User: The target is Multiubiquitin, possibly a single domain of it, and the binder is a nanobody.

Target sequence: MSDIGIAEQDRQVRHRYKIIVNTRERTVEDRTLSFAQVVALAFPGAQGGDVVFTVTYHRAVGPQRDGNLSEGGTVTVKNGTIFDVTRTRRS

Starting binder: QLQLVESGGGLVQAGGSLRLSCTASGSADFMGWFRQGPGKEREFVAVIDLSDGSTYYVDSVKGRFTISRDNAKNTLYLQMNSLKSEDTAVYYCAAFFDSADPLSTYWGKGTRVTVSS

A model of the two together, with the target as the first chain:
Amino acid sequence: MSDIGIAEQDRQVRHRYKIIVNTRERTVEDRTLSFAQVVALAFPGAQGGDVVFTVTYHRAVGPQRDGNLSEGGTVTVKNGTIFDVTRTRRS
Amino acid sequence: QLQLVESGGGLVQAGGSLRLSCTASGSADFMGWFRQGPGKEREFVAVIDLSDGSTYYVDSVKGRFTISRDNAKNTLYLQMNSLKSEDTAVYYCAAFFDSADPLSTYWGKGTRVTVSS
Repeated sequence: MSDIGIAEQDRQVRHRYKIIVNTRERTVEDRTLSFAQVVALAFPGAQGGDVVFTVTYHRAVGPQRDGNLSEGGTVTVKNGTIFDVTRTRRS
Repeated sequence: QLQLVESGGGLVQAGGSLRLSCTASGSADFMGWFRQGPGKEREFVAVIDLSDGSTYYVDSVKGRFTISRDNAKNTLYLQMNSLKSEDTAVYYCAAFFDSADPLSTYWGKGTRVTVSS
């Protein structure tokens, strides 16, 4: 947040976005969020190799405004982008 | 600087209906409703994109709640049908702006909905 030496336009505007993750508002400073970042927002501190996460998104930026976020993928967000994250235990 | 005033809350029996209103002092890019139940964090309920009218709802209210707008009156509505005790909360109107700063969400003061059995 305090590191503003990257780009000229970044000095004039703080890049923060209000998004919704599992019905909870969150403030993020990265416009592009990875699968892992979204899962961590939804389930902070939840760790384990015996679970499967499913991530859907809505009101995102880009050619696909709604969809599924797969592992290894990213979503570009704007104010009001919505993520729904489900956790399912493997048998 | 954007002012949001909610109304329409009250006491209602389970299975009943209420209509919430939110009058805005100006335009926004998206508007929506959040709610905060007793002892809970504030949660998203519904949003409408004011540019194209598209809507999105949390799963727990789909089929029961309808968000709509009256652009001539700068008024957002939430029609709540088939109310359940779990819908008891203070309901907040919220307004969002796209790519323009400020990044803050504008909030109303809320209107209380109590659903009794």

Where do they meet?

Reply: The site spans target strand residues Y17, K18, I20, R24, E25, H58, D66 and I82, and loop residues H15, R16, T23, R59, R65, K78, N79 and G80. Numbering is sequential along each chain, not an antibody scheme. All structures and binding effects here are computed, not measured.

User: Round 1 is F to L at position 30, where the binder's ring rests against target R59. What does that do to affinity?

Reply: It raises predicted affinity greatly, and this becomes the running best. L30 touches target R59 and G80. Binder F96 gains contact with target N79 and binder D98 forms a salt bridge with target R59, while binder Y56 loses its hydrogen bond to target D84. The smaller side chain probably lets neighbouring residues settle closer.

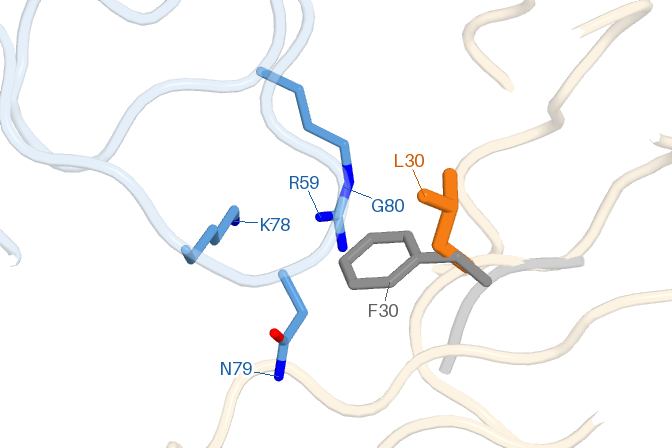
F to L at position 30, with the old side chain gray, the new one orange, and target R59, K78, N79 and G80 blue. Dashes in these pictures mark polar contacts in a single prediction; the text counts only contacts that most of the models share.

User: Round 2 is D to Q at position 52, which forms a salt bridge with target R65. Does that compromise binding?

Reply: No, predicted binding is intact, and the running best stays. Q52 still lies against R65, so the charge pairing seems dispensable.

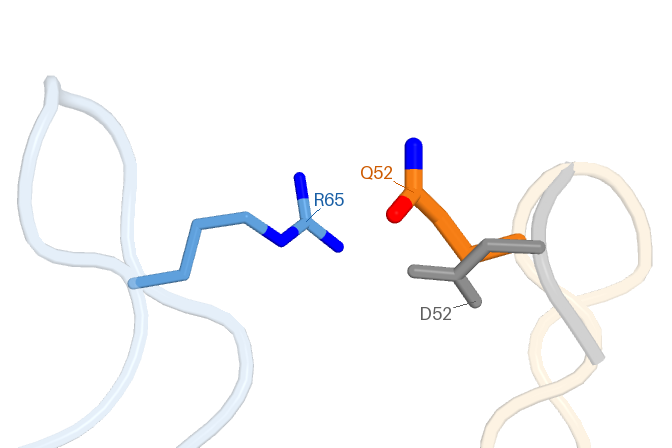
D to Q at position 52, beside target R65.

User: Binder D98 has salt bridges to target R59 and K78. Which direction does binding move in round 3, with D to K at position 98?

Reply: Sharply downward, in the prediction. K98 only grazes target N79, and binder S99 loses its backbone hydrogen bond there. Lysine is probably repelled by the positive residues that paired with aspartate.

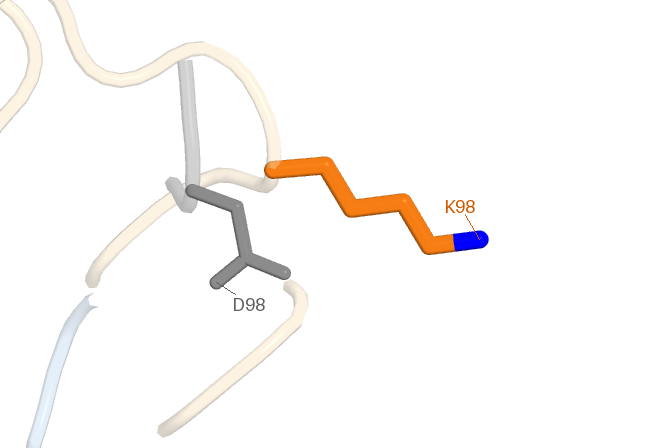
D to K at position 98, with the old binder laid onto the new pose and no target residue close enough to draw.

User: Binder L30 touches target R59 and G80. What happens to affinity in round 4, with L to I at position 30?

Reply: Predicted affinity falls. I30 merely brushes target R59, N79 and G80. Branching next to the backbone may keep it from fitting as leucine does.

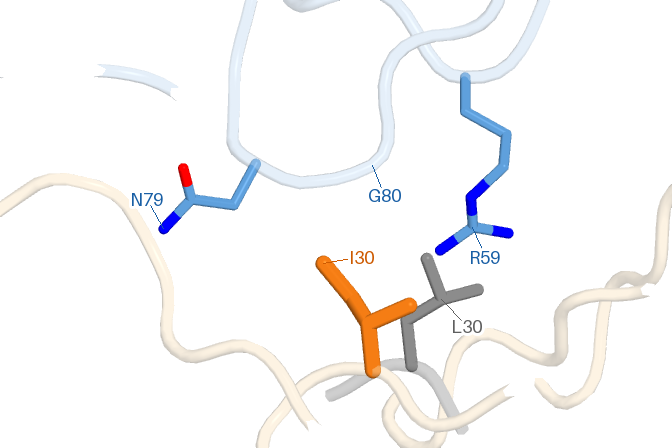
L to I at position 30, near target R59, N79 and G80.

User: Round 5 is D to Y at position 98, replacing the partner of target R59 and K78. What does that do to affinity?

Reply: It lowers modelled affinity. Y98 lies against target K78 and N79 without salt bridges, binder L30 leaves target G80, and binder F96 leaves target N79. The ring apparently fails to compensate in this setting.

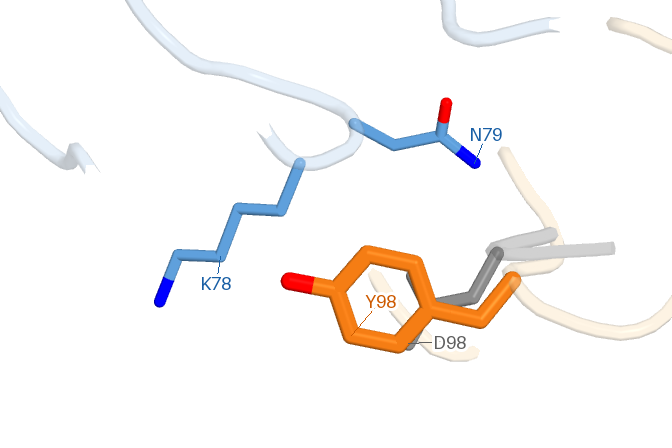
D to Y at position 98, near target K78 and N79, with the old binder laid onto the new pose.

User: Binder F96 rests on target K18 and N79. Tell me if round 6, F to Y at position 96, compromises binding.

Reply: It doesn't; it strengthens predicted binding, and the mutation joins the running best. Y96 keeps those contacts and also touches and hydrogen-bonds to target E25. The added hydroxyl likely supplies a polar link while preserving the ring's fit.

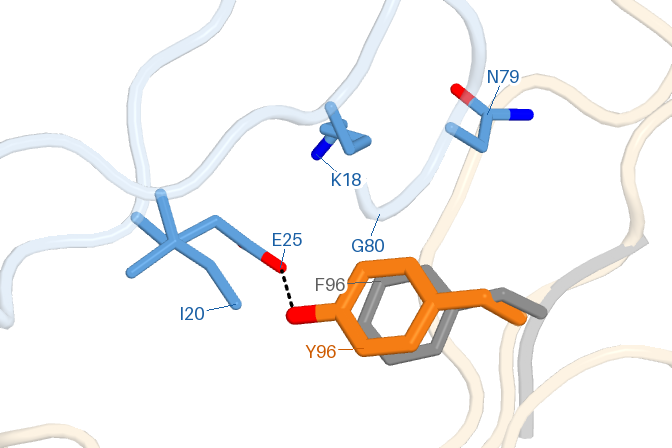
F to Y at position 96, among target K18, I20, E25, N79 and G80.

User: Round 7 is L to G at position 103, which currently has no stable target contact. Which way does binding move?

Reply: Upward, by the prediction, so this mutation is carried forward too. The G103 backbone hydrogen-bonds to that of target R16. Binder D98 and A100 gain backbone hydrogen bonds with target N79, while binder S99 loses its own and some packing disappears. Glycine's flexibility may let the loop lie closer to the target's backbone.

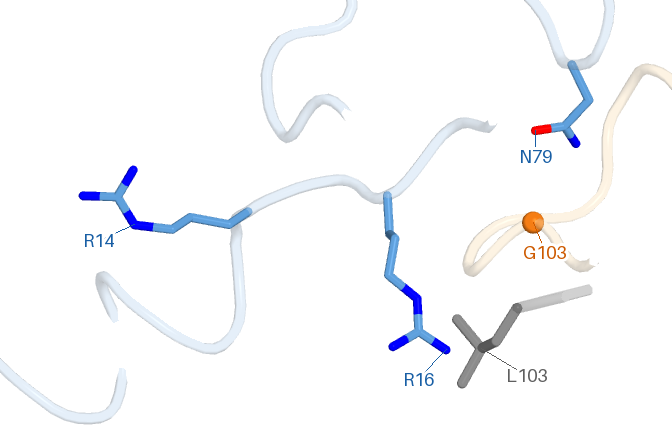
L to G at position 103, near target R14, R16 and N79.

User: Binder D98 now bonds with target N79 as well as R59 and K78. What happens to affinity when round 8 repeats D to Y at position 98?

Reply: Predicted affinity holds steady, and the running best keeps D98. Y98 touches target K78 and N79 and this time hydrogen-bonds to R59, while binder Y56 gains hydrogen bonds to target H58 and D84. These may offset the lost salt bridges: a mutation's cost can depend on its surroundings.

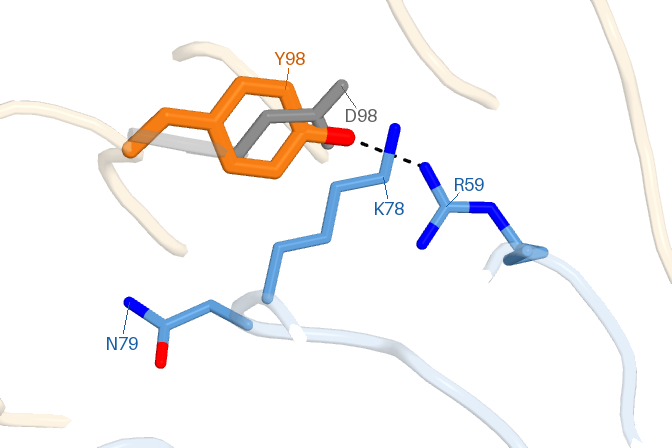
D to Y at position 98, beside target R59, K78 and N79.

User: Round 9 is S to P at position 104, which only skims target K18. What does that do to affinity?

Reply: Nothing meaningful, as modelled. P104 skims K18 too, and the loop seems to tolerate a stiffer backbone here.

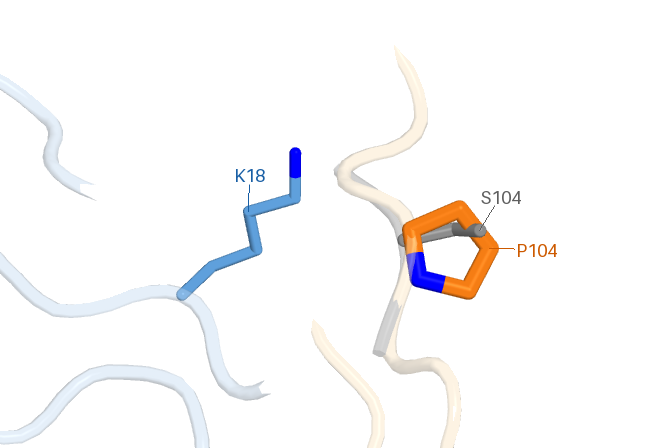
S to P at position 104, near target K18.

User: Round 10 replaces the same serine beside target K18, with S to D at position 104. Is binding compromised?

Reply: No, predicted binding is intact, with no gain. D104 hardly reaches K18 and forms no salt bridge, suggesting that a nearby opposite charge is not enough.

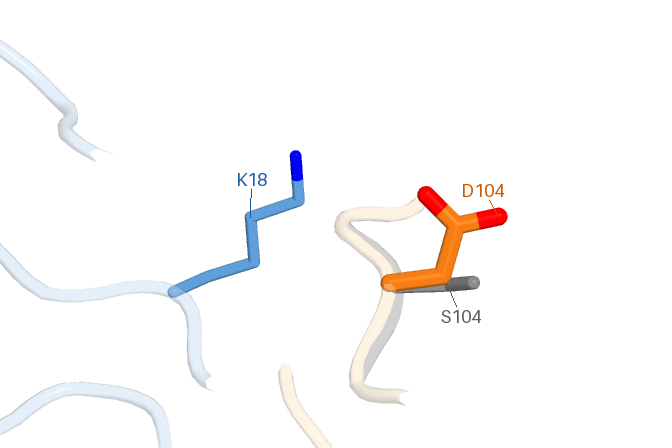
S to D at position 104, near target K18.

User: Binder T105 touches and hydrogen-bonds to target E25. Where does binding move in round 11, with T to D at position 105?

Reply: Steeply downward, in the prediction. D105 forms a salt bridge with target K18 but leaves E25, and binder D101 loses its hold on target R16 and Y17. Repulsion from E25 probably displaces the loop.

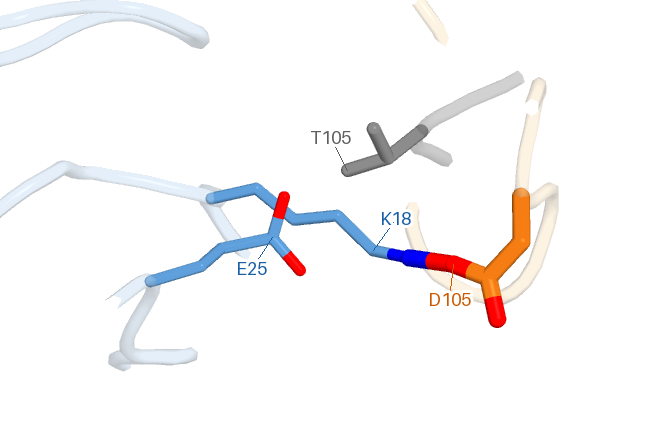
T to D at position 105, beside target K18 and E25.

User: Binder D101 touches target H15 and Y17, and hydrogen-bonds to H15 and the R16 backbone. What happens in round 12, with D to P at position 101?

Reply: Computed affinity falls. P101 makes no lasting contact, and its binder neighbours A100 and P102 lose contacts too. Proline cannot replace aspartate's side-chain hydrogen bonds and may also distort the loop.

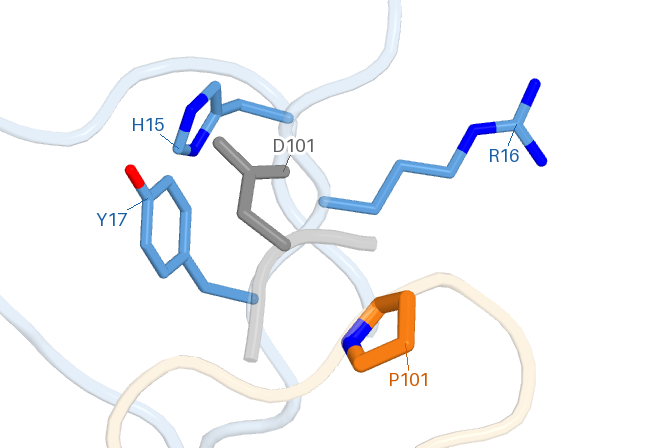
D to P at position 101, near target H15, R16 and Y17.

User: Round 13 is S to A at position 104, again at the fringe of target K18. What does that do to affinity?

Reply: Predicted affinity stays level. A104 remains in glancing contact, so the serine hydroxyl seems unimportant. Binder D52 loses its salt bridge to target R65 without evident cost.

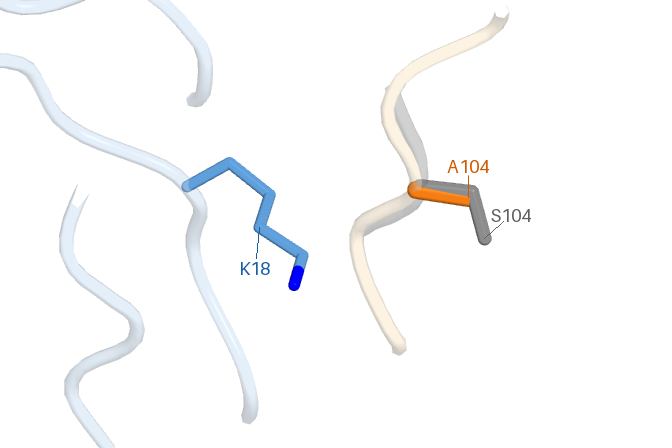
S to A at position 104, near target K18.

User: Binder Y96 rests on target K18 and N79 and hydrogen-bonds to E25. Tell me if round 14, Y to R at position 96, compromises binding.

Reply: Yes, predicted binding is severely compromised. The complex cannot be modelled reliably, so contacts cannot explain it. Losing the ring and adding positive charge near target K18 are possible causes.

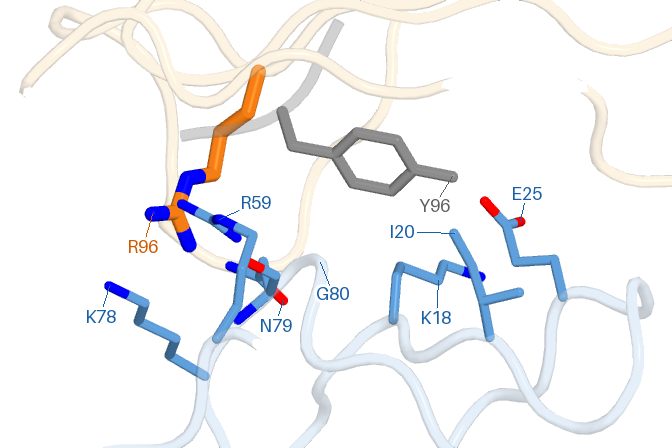
Y to R at position 96, with the variant laid onto the earlier design's pose near target K18, E25 and N79.

User: Binder Y56 lies against target H58, R59 and I82. Which direction does binding move in round 15, with Y to Q at position 56?

Reply: Nowhere; the prediction stays flat, and Y56 remains. Q56 touches target H58 and I82 and hydrogen-bonds to H58, which may make up for the missing ring.

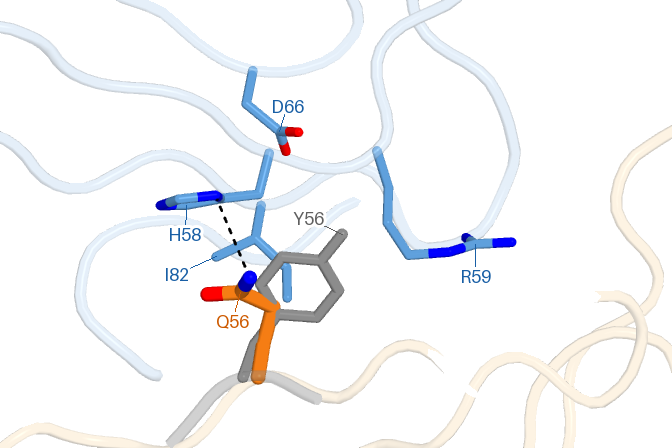
Y to Q at position 56, among target H58, R59, D66 and I82.

User: Round 16 is L to Q at position 30, where leucine touches target R59 and G80. What happens to affinity?

Reply: Modelled affinity holds steady, leaving the running best unchanged. Q30 touches target R59 and hydrogen-bonds to it and to the N79 backbone. Binder D98 loses its salt bridge to target R59, while binder D49 gains one to target R65. Like leucine, glutamine is neither aromatic nor branched beside the backbone, so shape may matter more than polarity.

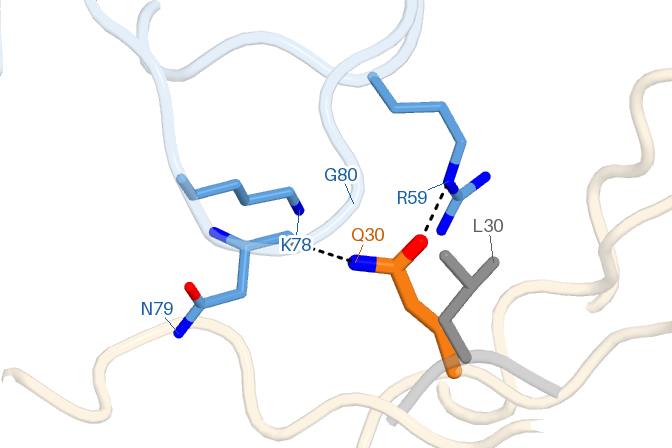
L to Q at position 30, near target R59, K78, N79 and G80.

User: Which design ranks best overall?

Reply: The one combining F to L at position 30, F to Y at position 96 and L to G at position 103. Its predicted binding is far better than the starting binder's, with a confidently modelled interface.

Its sequence: QLQLVESGGGLVQAGGSLRLSCTASGSADLMGWFRQGPGKEREFVAVIDLSDGSTYYVDSVKGRFTISRDNAKNTLYLQMNSLKSEDTAVYYCAAYFDSADPGSTYWGKGTRVTVSS

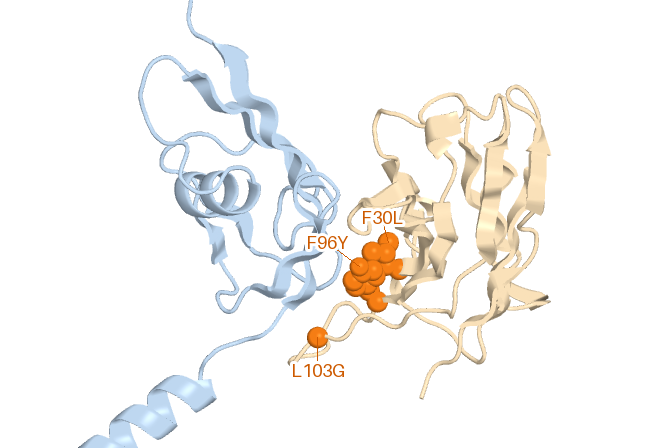
The whole final complex, with the target pale blue, the binder pale orange, and side chains that differ from the start as orange spheres.

User: What does this target want from a binder?

Reply: The predictions favor leucine or glutamine at binder position 30 against target R59, and tyrosine at 96 and threonine at 105 to hydrogen-bond with target E25. They favor aspartate at 101 and glycine at 103 along the target's H15 to Y17 stretch. Aspartate at 98 suits target R59 and K78, though tyrosine matches it once binder Y96 and G103 are present.

Binder F34 and F44 cover target I20, with F44 also reaching T23 and I82, and binder E41 pairs with target R24, but no mutation tests these. Binder positions 52, 56 and 104 tolerate the substitutions tried.

The predictions disfavor phenylalanine or isoleucine at binder position 30 and proline at 101, and weigh heavily against arginine at 96, lysine at 98 and aspartate at 105, each of which puts a charge near a like charge on the target.